Target, a DUF6922 domain-containing protein from Bacteroidales: MTIFDEYKTYTGDSSISPSLLWEYDLSHFDWWKTRKVVVQRVIERGWLKDFYAAFNLYGGIEGFREIIKEIPYLSARDMNFVCIVFDLKKEELKCYTRKLLREQLLNS

Starting nanobody (VHH): EVQLQASGGGLVQAGGSLRLSCAASRSLSSFVVLGWYRQAPGKQRELVASINDYGITNYPDSVKGRFAISRDNAENTVYLQMNSLKPEDTAVYYCNTIDNTIKQFWGQGTQVTVSS

Predicted starting complex, target first:
């Protein structure tokens, strides 16, 4: 059970809020190539409908979850959020392992 | 403007199979997601299958392993192969597409009736 249980039966119109991607020309936007940016923006500032739209684009909750793992940067707050909500461990996240490697390099 | 023409519905015995087709008026490569939904009387419309332009599929547990979505870009047609049909699969089935501006397009439904 997650806050997304209603997604399974949700068929209402939903779109990614343009304000999440305000600096991009959406008429020439490759939604798959930019999936990490889109998913990051939805995590950082999205409302429930933005999550549903991203789920539709990326193969459901499971597809969205796999993209989270590949995001190169998330704040500590957002890392905690995705781990709780999407049942992920920090060690599965590229953004976490990259942060640890950066800290190790600074201390070497 | 996108037109979607769904067909292939009908009456079938439990345990049987049907293949639904959805012909699009535009190249399938212009869509980022292709999908099928269904609605039984008195129930909400629900997702049955979707596939994106990189082949990522999404199925609810109720149909996983029994239904398969596919596409034929040369014929601009989306398919839904439905196997091991059950009476609870009885519904009107709709095809749906999402374009690169995240605009949704819907076809008219085709009735599938599964008798026990």
């Amino acid at each position: 059970m997650t806050i997304f249980d209603e997604y399974k039966t949700y068929t209402g119109d939903s779109s990614i809020s343009p304000s999440l991607l305000w600096e991009y020309d959406l008429s020439h936007f490759d939604w798959w190539k930019t999936r990490k940016v889109v998913v990051q923006r939805v995590i950082e500032r999205g409302w429930l409908k933005d999550f549903y739209a991203a789920f539709n684009l990326y193969g459901g909750i499971e597809g969205f979850r796999e993209i989270i793992k590949e995001i190169p940067y998330l704040s500590a707050r957002d890392m905690n959020f995705v781990c709780i909500v999407f049942d992920l461990k920090k060690e599965e996240l590229k953004c976490y392992t990259r942060k640890l490697l950066r800290e190790q390099l600074l201390n070497s | 403007e996108v037109q979607l023409q769904a067909s292939g519905g009908g009456l079938v015995q439990a345990g049987g199979s049907l293949r639904l087709s959805c012909a699009a008026s535009r190249s399938l490569s212009s869509f980022v997601v292709l999908g099928w939904y269904r609605q039984a009387p008195g129930k909400q419309r629900e997702l049955v299958a979707s596939i994106n332009d990189y082949g990522i599929t999404n199925y609810p547990d109720s149909v996983k392993g029994r239904f398969a979505i596919s596409r034929d870009n040369a014929e601009n047609t989306v398919y839904l192969q439905m196997n091991s049909l059950k009476p609870e699969d009885t519904a009107v089935y709709y095809c749906n597409t999402i374009d690169n501006t995240i605009k949704q397009f819907w076809g008219q439904g085709t009735q599938v009736t599964v008798s026990s």

The target site combines helical residues (Tyr7 to Thr9, Asn56 to Tyr58) with loop residues (Thr11, Asp13 to Ile16, Phe29, Trp31, Trp32, Gly59, Gly60). The starting nanobody meets it with all three CDR loops, while framework Tyr37 and Arg45 rest on target Thr11. Numbering is sequential along each chain rather than by an antibody scheme.

Nothing here was made or tested; all structures and binding effects are computed. Each variant is built on, and compared with, the best design so far, called the template.

## Variant 1

Tyr54→Trp + Ile98→Val is expected to help binding. In CDR2, Tyr54 touched only target Trp32, whereas the larger indole reaches target Trp31, Trp32, Leu57 and Tyr58, plausibly burying more of this hydrophobic patch. Binder Val32 also gains contact with target Leu57. CDR3 position 98 only grazes target Asn56 with either side chain. Both edits enter the template.

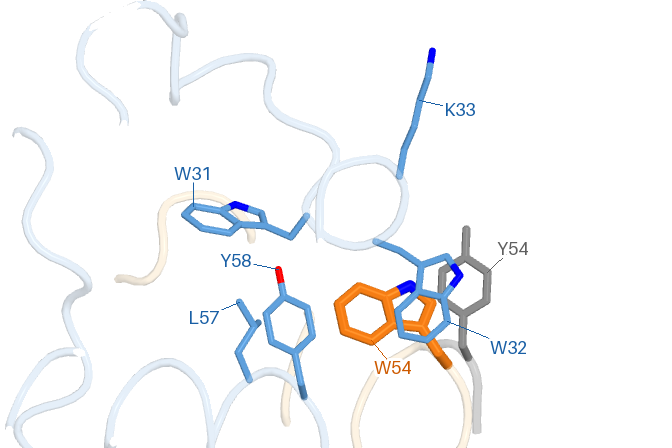
Tyr54→Trp near target Trp31, Trp32, Leu57 and Tyr58, with the old side chain gray, the new one orange and target residues blue. Here and below, any dashes link polar atoms that lie close in one sampled model; some don't hold up in repeat predictions, and the text doesn't count them.

## Variant 2

With Ile56→Val + Asn100→Asp, computed binding goes down sharply, and no reliable complex emerges. Ile56 (CDR2) lay against target Trp32 and Gly59, and the backbone of Asn100 (CDR3) hydrogen-bonded to target Trp31. Either the shorter side chain or the new charge could be responsible.

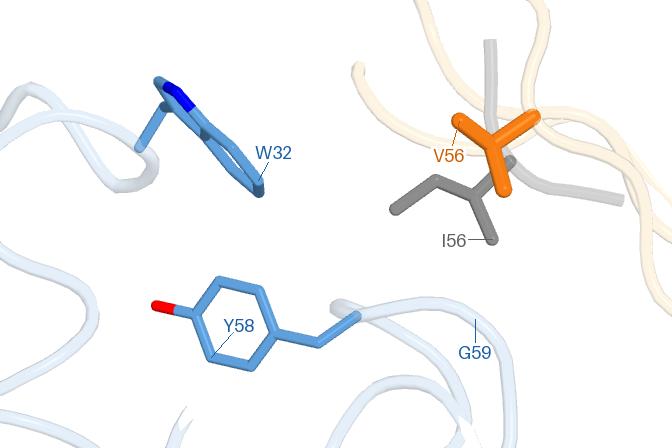
Ile56→Val, laid onto the template pose, beside target Trp32, Tyr58 and Gly59.

## Variant 3

Asn58→Phe + Asp99→Ser is predicted to be very damaging, leaving the binding mode uncertain. Asn58 (CDR2) hydrogen-bonded to target Tyr7 and sat against target Gly59 and Gly60, where a bulky ring with no polar group may fit poorly. Asp99 (CDR3) had no stable target contact but could matter indirectly.

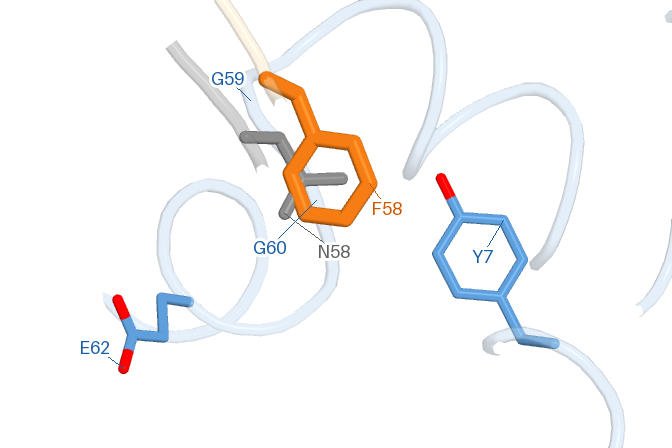
Asn58→Phe near target Tyr7, Gly59 and Gly60.

## Variant 4

Asn58→Asp + Gln104→Tyr outperforms the template in silico. Asp58 preserves the hydrogen bond to target Tyr7 and the glycine contacts. In CDR3, Gln104 bonded to the target's Gly12 backbone and Ser14; Tyr104 instead lies against target Asp13 and Ser14 and bonds to the Ser14 backbone. Binder Asn100 also gains a hydrogen bond to the target's Phe29 backbone. The credit cannot be divided, and both edits are carried forward.

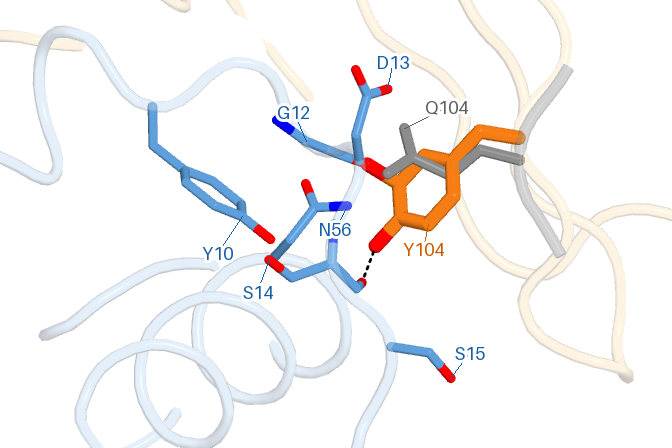
Gln104→Tyr beside target Gly12, Asp13 and Ser14.

## Variant 5

Asp58→Phe + Val98→Ile is expected to hurt badly, and the nanobody cannot be placed reliably. Phenylalanine again removes the group that bonds to target Tyr7, while position 98 had little contact to lose. Suspicion falls on Phe58, although it never appears alone.

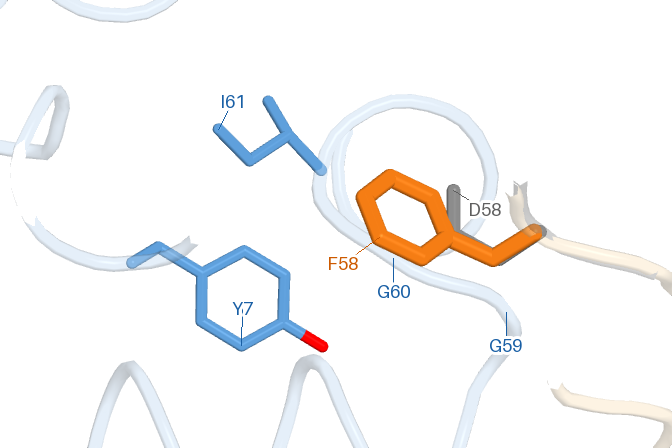
Asp58→Phe near target Tyr7, Gly59 and Gly60.

## Variant 6

Val32→Asp sends computed binding far down, with no dependable pose. This CDR1 valine rested on target Leu57. A carboxylate there would probably give up water without finding a polar partner.

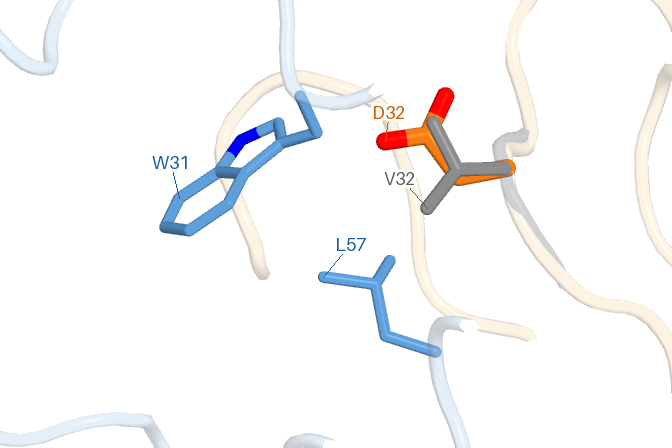
Val32→Asp, laid onto the template pose, near target Trp31 and Leu57.

## Variant 7

Trp54→Ile + Ile102→His underperforms by a wide margin in silico. Trp54 covered the hydrophobic patch, and Ile102 (CDR3) touched target Ser15, Trp31 and Leu57. The nanobody now docks differently, with Ile54 on target Glu91 and Glu92 and His102 on target Leu100. Altering both hydrophobic contacts may leave too little to hold the original pose.

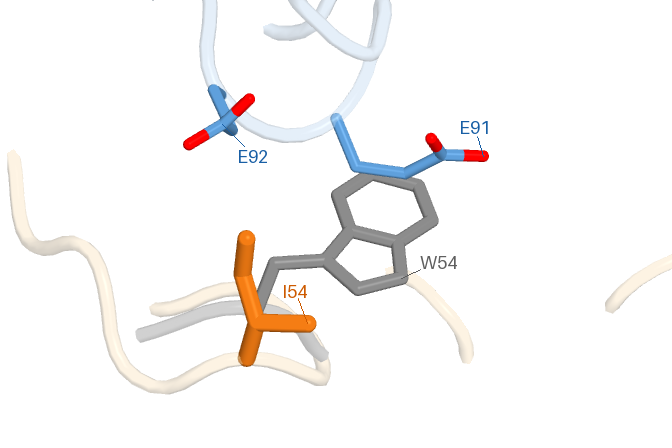
Trp54→Ile, with the template laid onto the new pose, near target Glu91 and Glu92.

## Variant 8

Trp54→Arg + Ile102→Gly is predicted to be severely damaging, and no credible complex forms. Both original side chains met target Trp31 and Leu57. Arginine brings charge to that nonpolar surface and glycine leaves no side chain, so either could contribute.

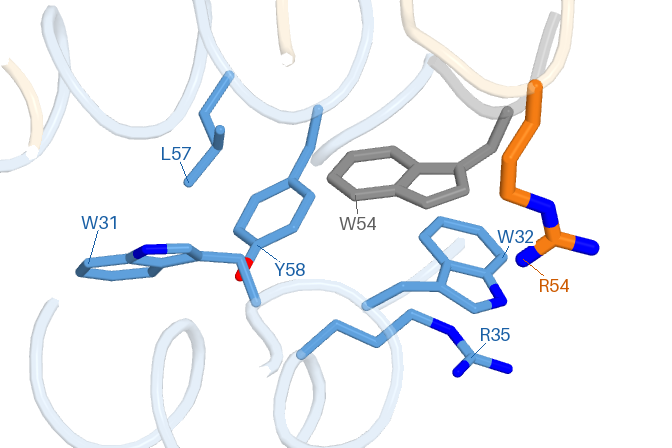
Trp54→Arg, laid onto the template pose, near target Trp31, Trp32, Leu57 and Tyr58.

## Variant 9

Asn100→Asp alone is expected to hurt greatly. The residue's backbone still bonds to target Trp31, but the hydrogen bond to the target's Phe29 backbone disappears. The likely reason is that an amide can donate a hydrogen to a backbone carbonyl, whereas a carboxylate cannot.

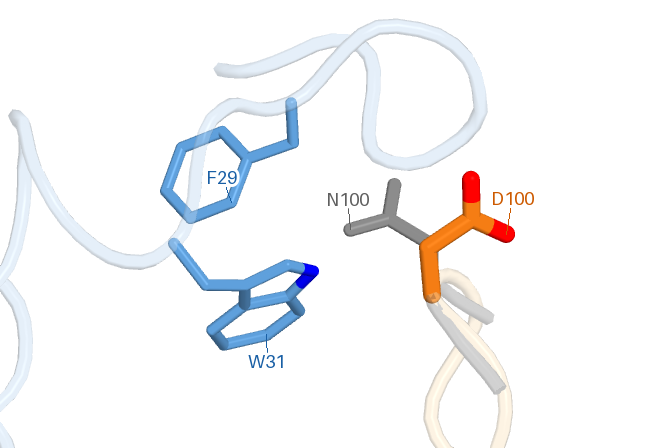
Asn100→Asp beside target Phe29 and Trp31.

## Variant 10

After Ile56→Asn, computed binding goes down steeply. The pose shifts, and the new asparagine bonds to the target's Glu92 backbone instead of covering target Trp32 and Gly59. Binder Val32, Val33 and Tyr104 lose their contacts with target Leu57, Asn56 and Ser14, respectively. The nonpolar isoleucine apparently helps seat the whole interface.

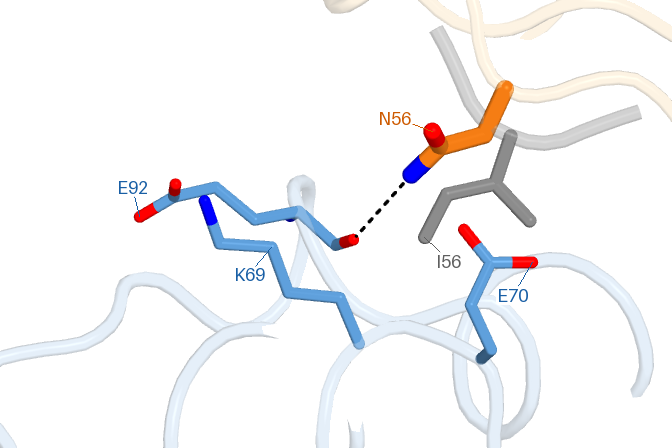
Ile56→Asn, with the template laid onto the new pose, near target Lys69, Glu70 and Glu92.

## Variant 11

The reversion Trp54→Tyr underperforms in silico. Tyrosine retains target Trp32 but gives up target Trp31, Leu57 and Tyr58. Binder Val32 also loses target Leu57, and binder Ile56 loses target Gly59. This single edit supports the view that the indole's broader coverage helped variant 1.

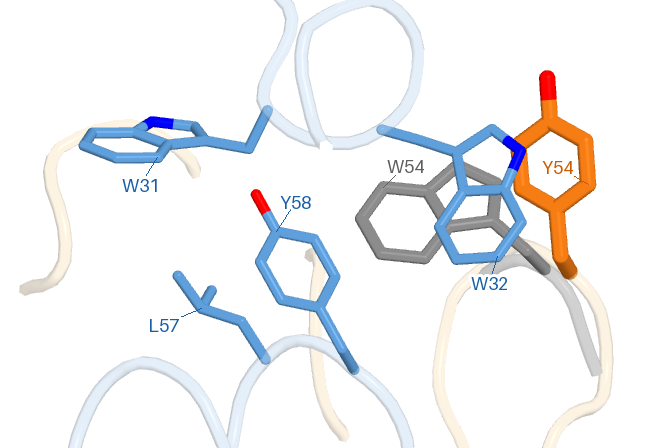
Trp54→Tyr near target Trp31, Trp32, Leu57 and Tyr58.

## Variant 12

Trp54→Val + Tyr104→Leu is predicted to be highly damaging and yields no trustworthy pose. Valine is probably too small to span the hydrophobic patch, and leucine lacks the hydroxyl that Tyr104 offers the target loop around Ser14. The two effects cannot be separated here.

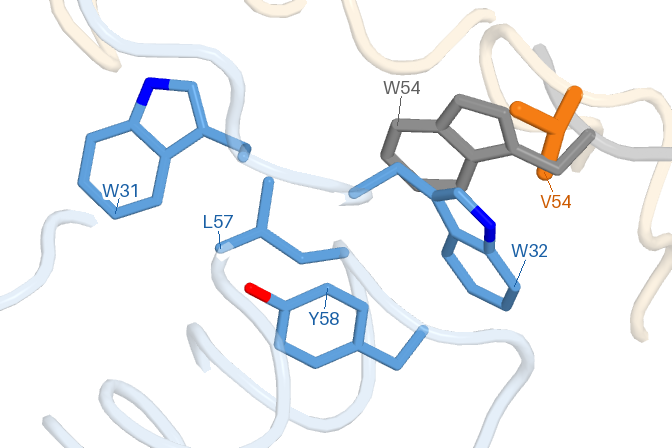
Trp54→Val near target Trp31, Trp32, Leu57 and Tyr58.

## Variant 13

Trp54→Tyr + Tyr104→Gln, restoring two starting residues, is expected to hurt considerably. The binding mode becomes uncertain. Since Tyr54 alone cost less, losing the tyrosine against target Asp13 and Ser14 seems to add to the damage.

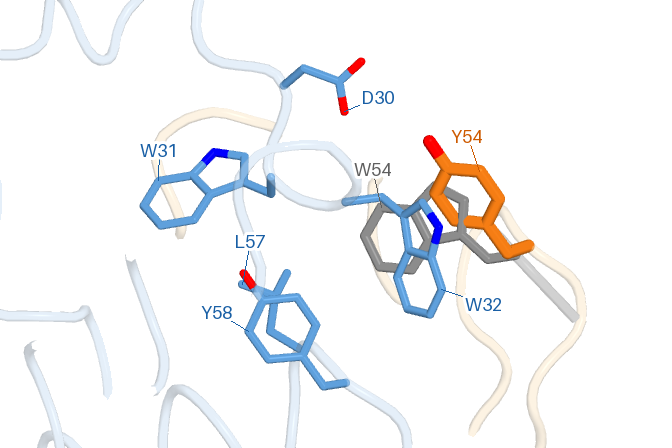
Trp54→Tyr near target Asp30, Trp31, Trp32, Leu57 and Tyr58.

## Variant 14

For Ile56→Asn + Tyr104→Gln, computed binding goes a long way down. The binder's Asn56 only brushes target Trp32, Tyr58 and Gly59. Gln104 touches target Asp13 and bonds to the target's Gly12 backbone, but loses Ser14. A backbone hydrogen bond between framework Leu47 and target Lys8 also vanishes. Ile56→Asn was already very costly alone, so the share due to Gln104 is unclear.

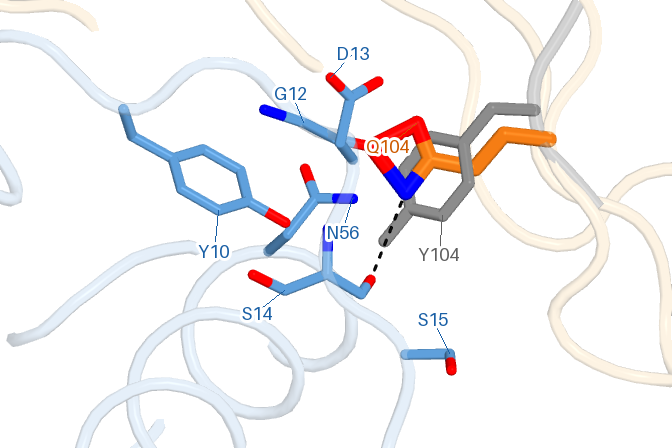
Tyr104→Gln beside target Gly12, Asp13 and Ser14.

## Variant 15

Asn52→Tyr falls far below the template in silico, with no reliable docking arrangement. Asn52 (CDR2) hydrogen-bonded to the target's Leu57 backbone. A much longer aromatic side chain probably cannot reproduce that close approach and may crowd its neighbours.

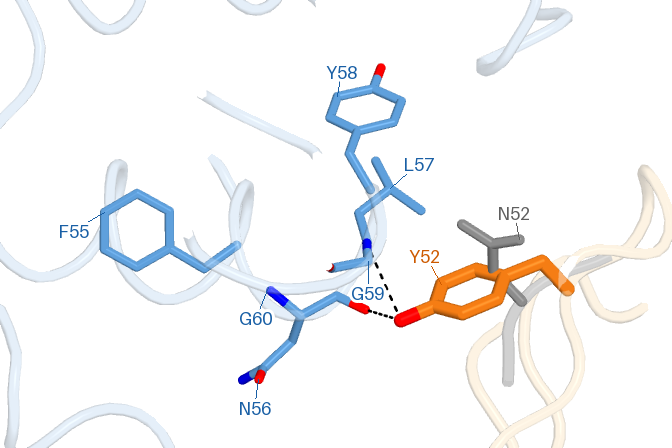
Asn52→Tyr near target Asn56, Leu57, Tyr58 and Gly59.

## Variant 16

Val33→Tyr + Trp54→Phe is predicted to be strongly damaging, and the complex is poorly defined. Val33 (CDR1) fitted against target Asn56 and Leu57, where tyrosine may be too bulky. Phenylalanine also offers the hydrophobic patch less surface than tryptophan, so either edit may be at fault.

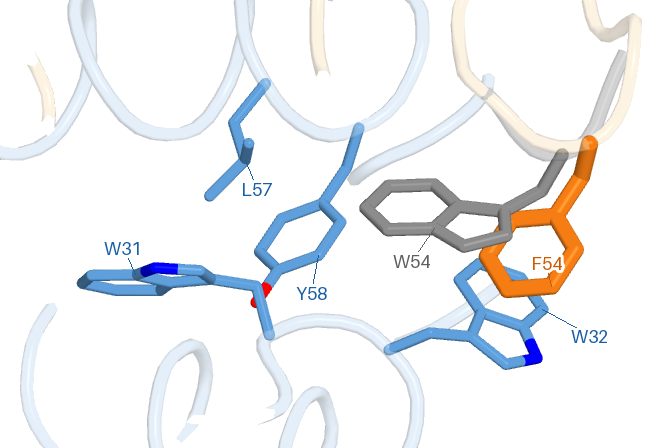
Trp54→Phe, laid onto the template pose, near target Trp31, Trp32, Leu57 and Tyr58.

## Variant 17

Tyr104→Leu is expected to hurt substantially. Leucine merely grazes target Ser14, losing the bond to its backbone and the contact with target Asp13. This polar loop seems to suit a flat ring bearing a hydroxyl better than a purely aliphatic group.

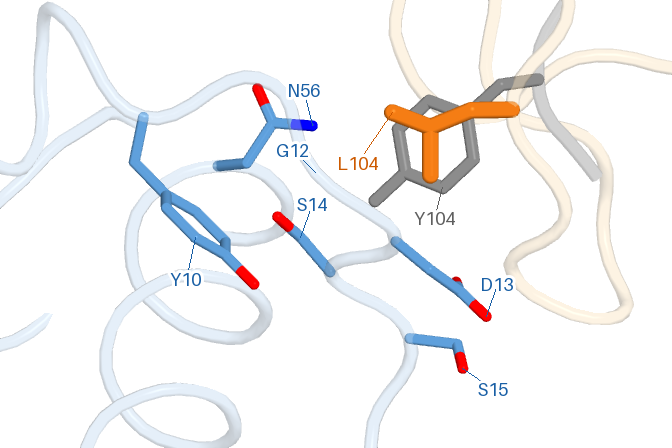
Tyr104→Leu beside target Asp13, Ser14 and Asn56.

## Variant 18

Under Asn52→Asp + Ile102→Val, computed binding goes down heavily and no convincing pose remains. Aspartate cannot donate the hydrogen bond that Asn52 probably gives the target's Leu57 backbone. Valine shortens a side chain that reached target Ser15, Trp31 and Leu57. Neither edit is tested alone.

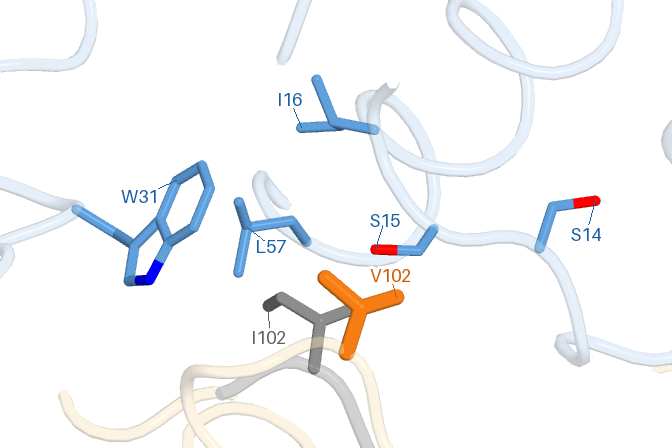
Ile102→Val, laid onto the template pose, near target Ser15, Trp31 and Leu57.

## Variant 19

Ile102→Leu is predicted to be advantageous. Leucine keeps the contacts with target Ser15, Trp31 and Leu57 and adds target Ile16. It has the same size as isoleucine but branches farther from the backbone, which may fill this nonpolar recess better. The edit joins the template.

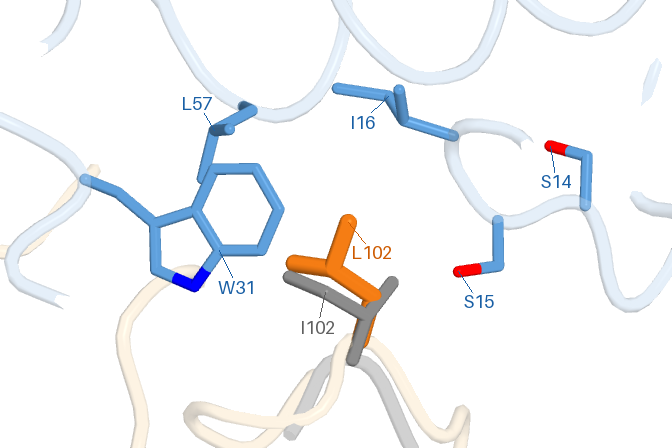
Ile102→Leu near target Ser15, Ile16, Trp31 and Leu57.

## Final design

Variant 19 is the best design and far outperforms the starting nanobody in silico, with a confidently modelled interface. It carries Tyr54→Trp + Asn58→Asp + Ile98→Val + Ile102→Leu + Gln104→Tyr.

Final sequence: EVQLQASGGGLVQAGGSLRLSCAASRSLSSFVVLGWYRQAPGKQRELVASINDWGITDYPDSVKGRFAISRDNAENTVYLQMNSLKPEDTAVYYCNTVDNTLKYFWGQGTQVTVSS

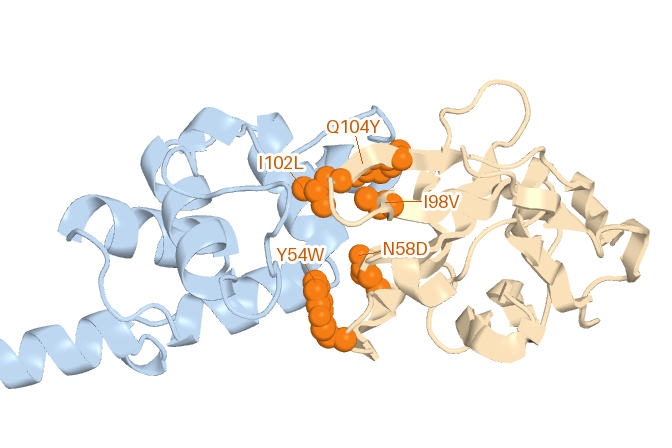
The final complex, with the target pale blue, the binder pale orange and side chains that differ from the start as orange spheres.

## What the target wants

The predictions favor broad hydrophobic coverage around target Trp31, Trp32 and Leu57. On the binder, that means tryptophan at 54, leucine at 102, isoleucine at 56 and compact nonpolar side chains at 32 and, less certainly, 33.

Around this core they favor well-placed polar groups. Binder Asn52 and Asn100 bond to the target backbone at Leu57 and Phe29, and aspartate or asparagine at 58 bonds to target Tyr7. Tyrosine is preferred at 104; in the final model it rests on target Ser14 and bonds to target Asn56. The framework adds contacts with target Lys8, Thr9 and Thr11.

Single edits argue against aspartate at 32 or 100, asparagine at 56, tyrosine at 52 or 54, and leucine at 104. Paired edits also suggest avoiding bulky rings at 33 and 58, and small or charged replacements in the hydrophobic core.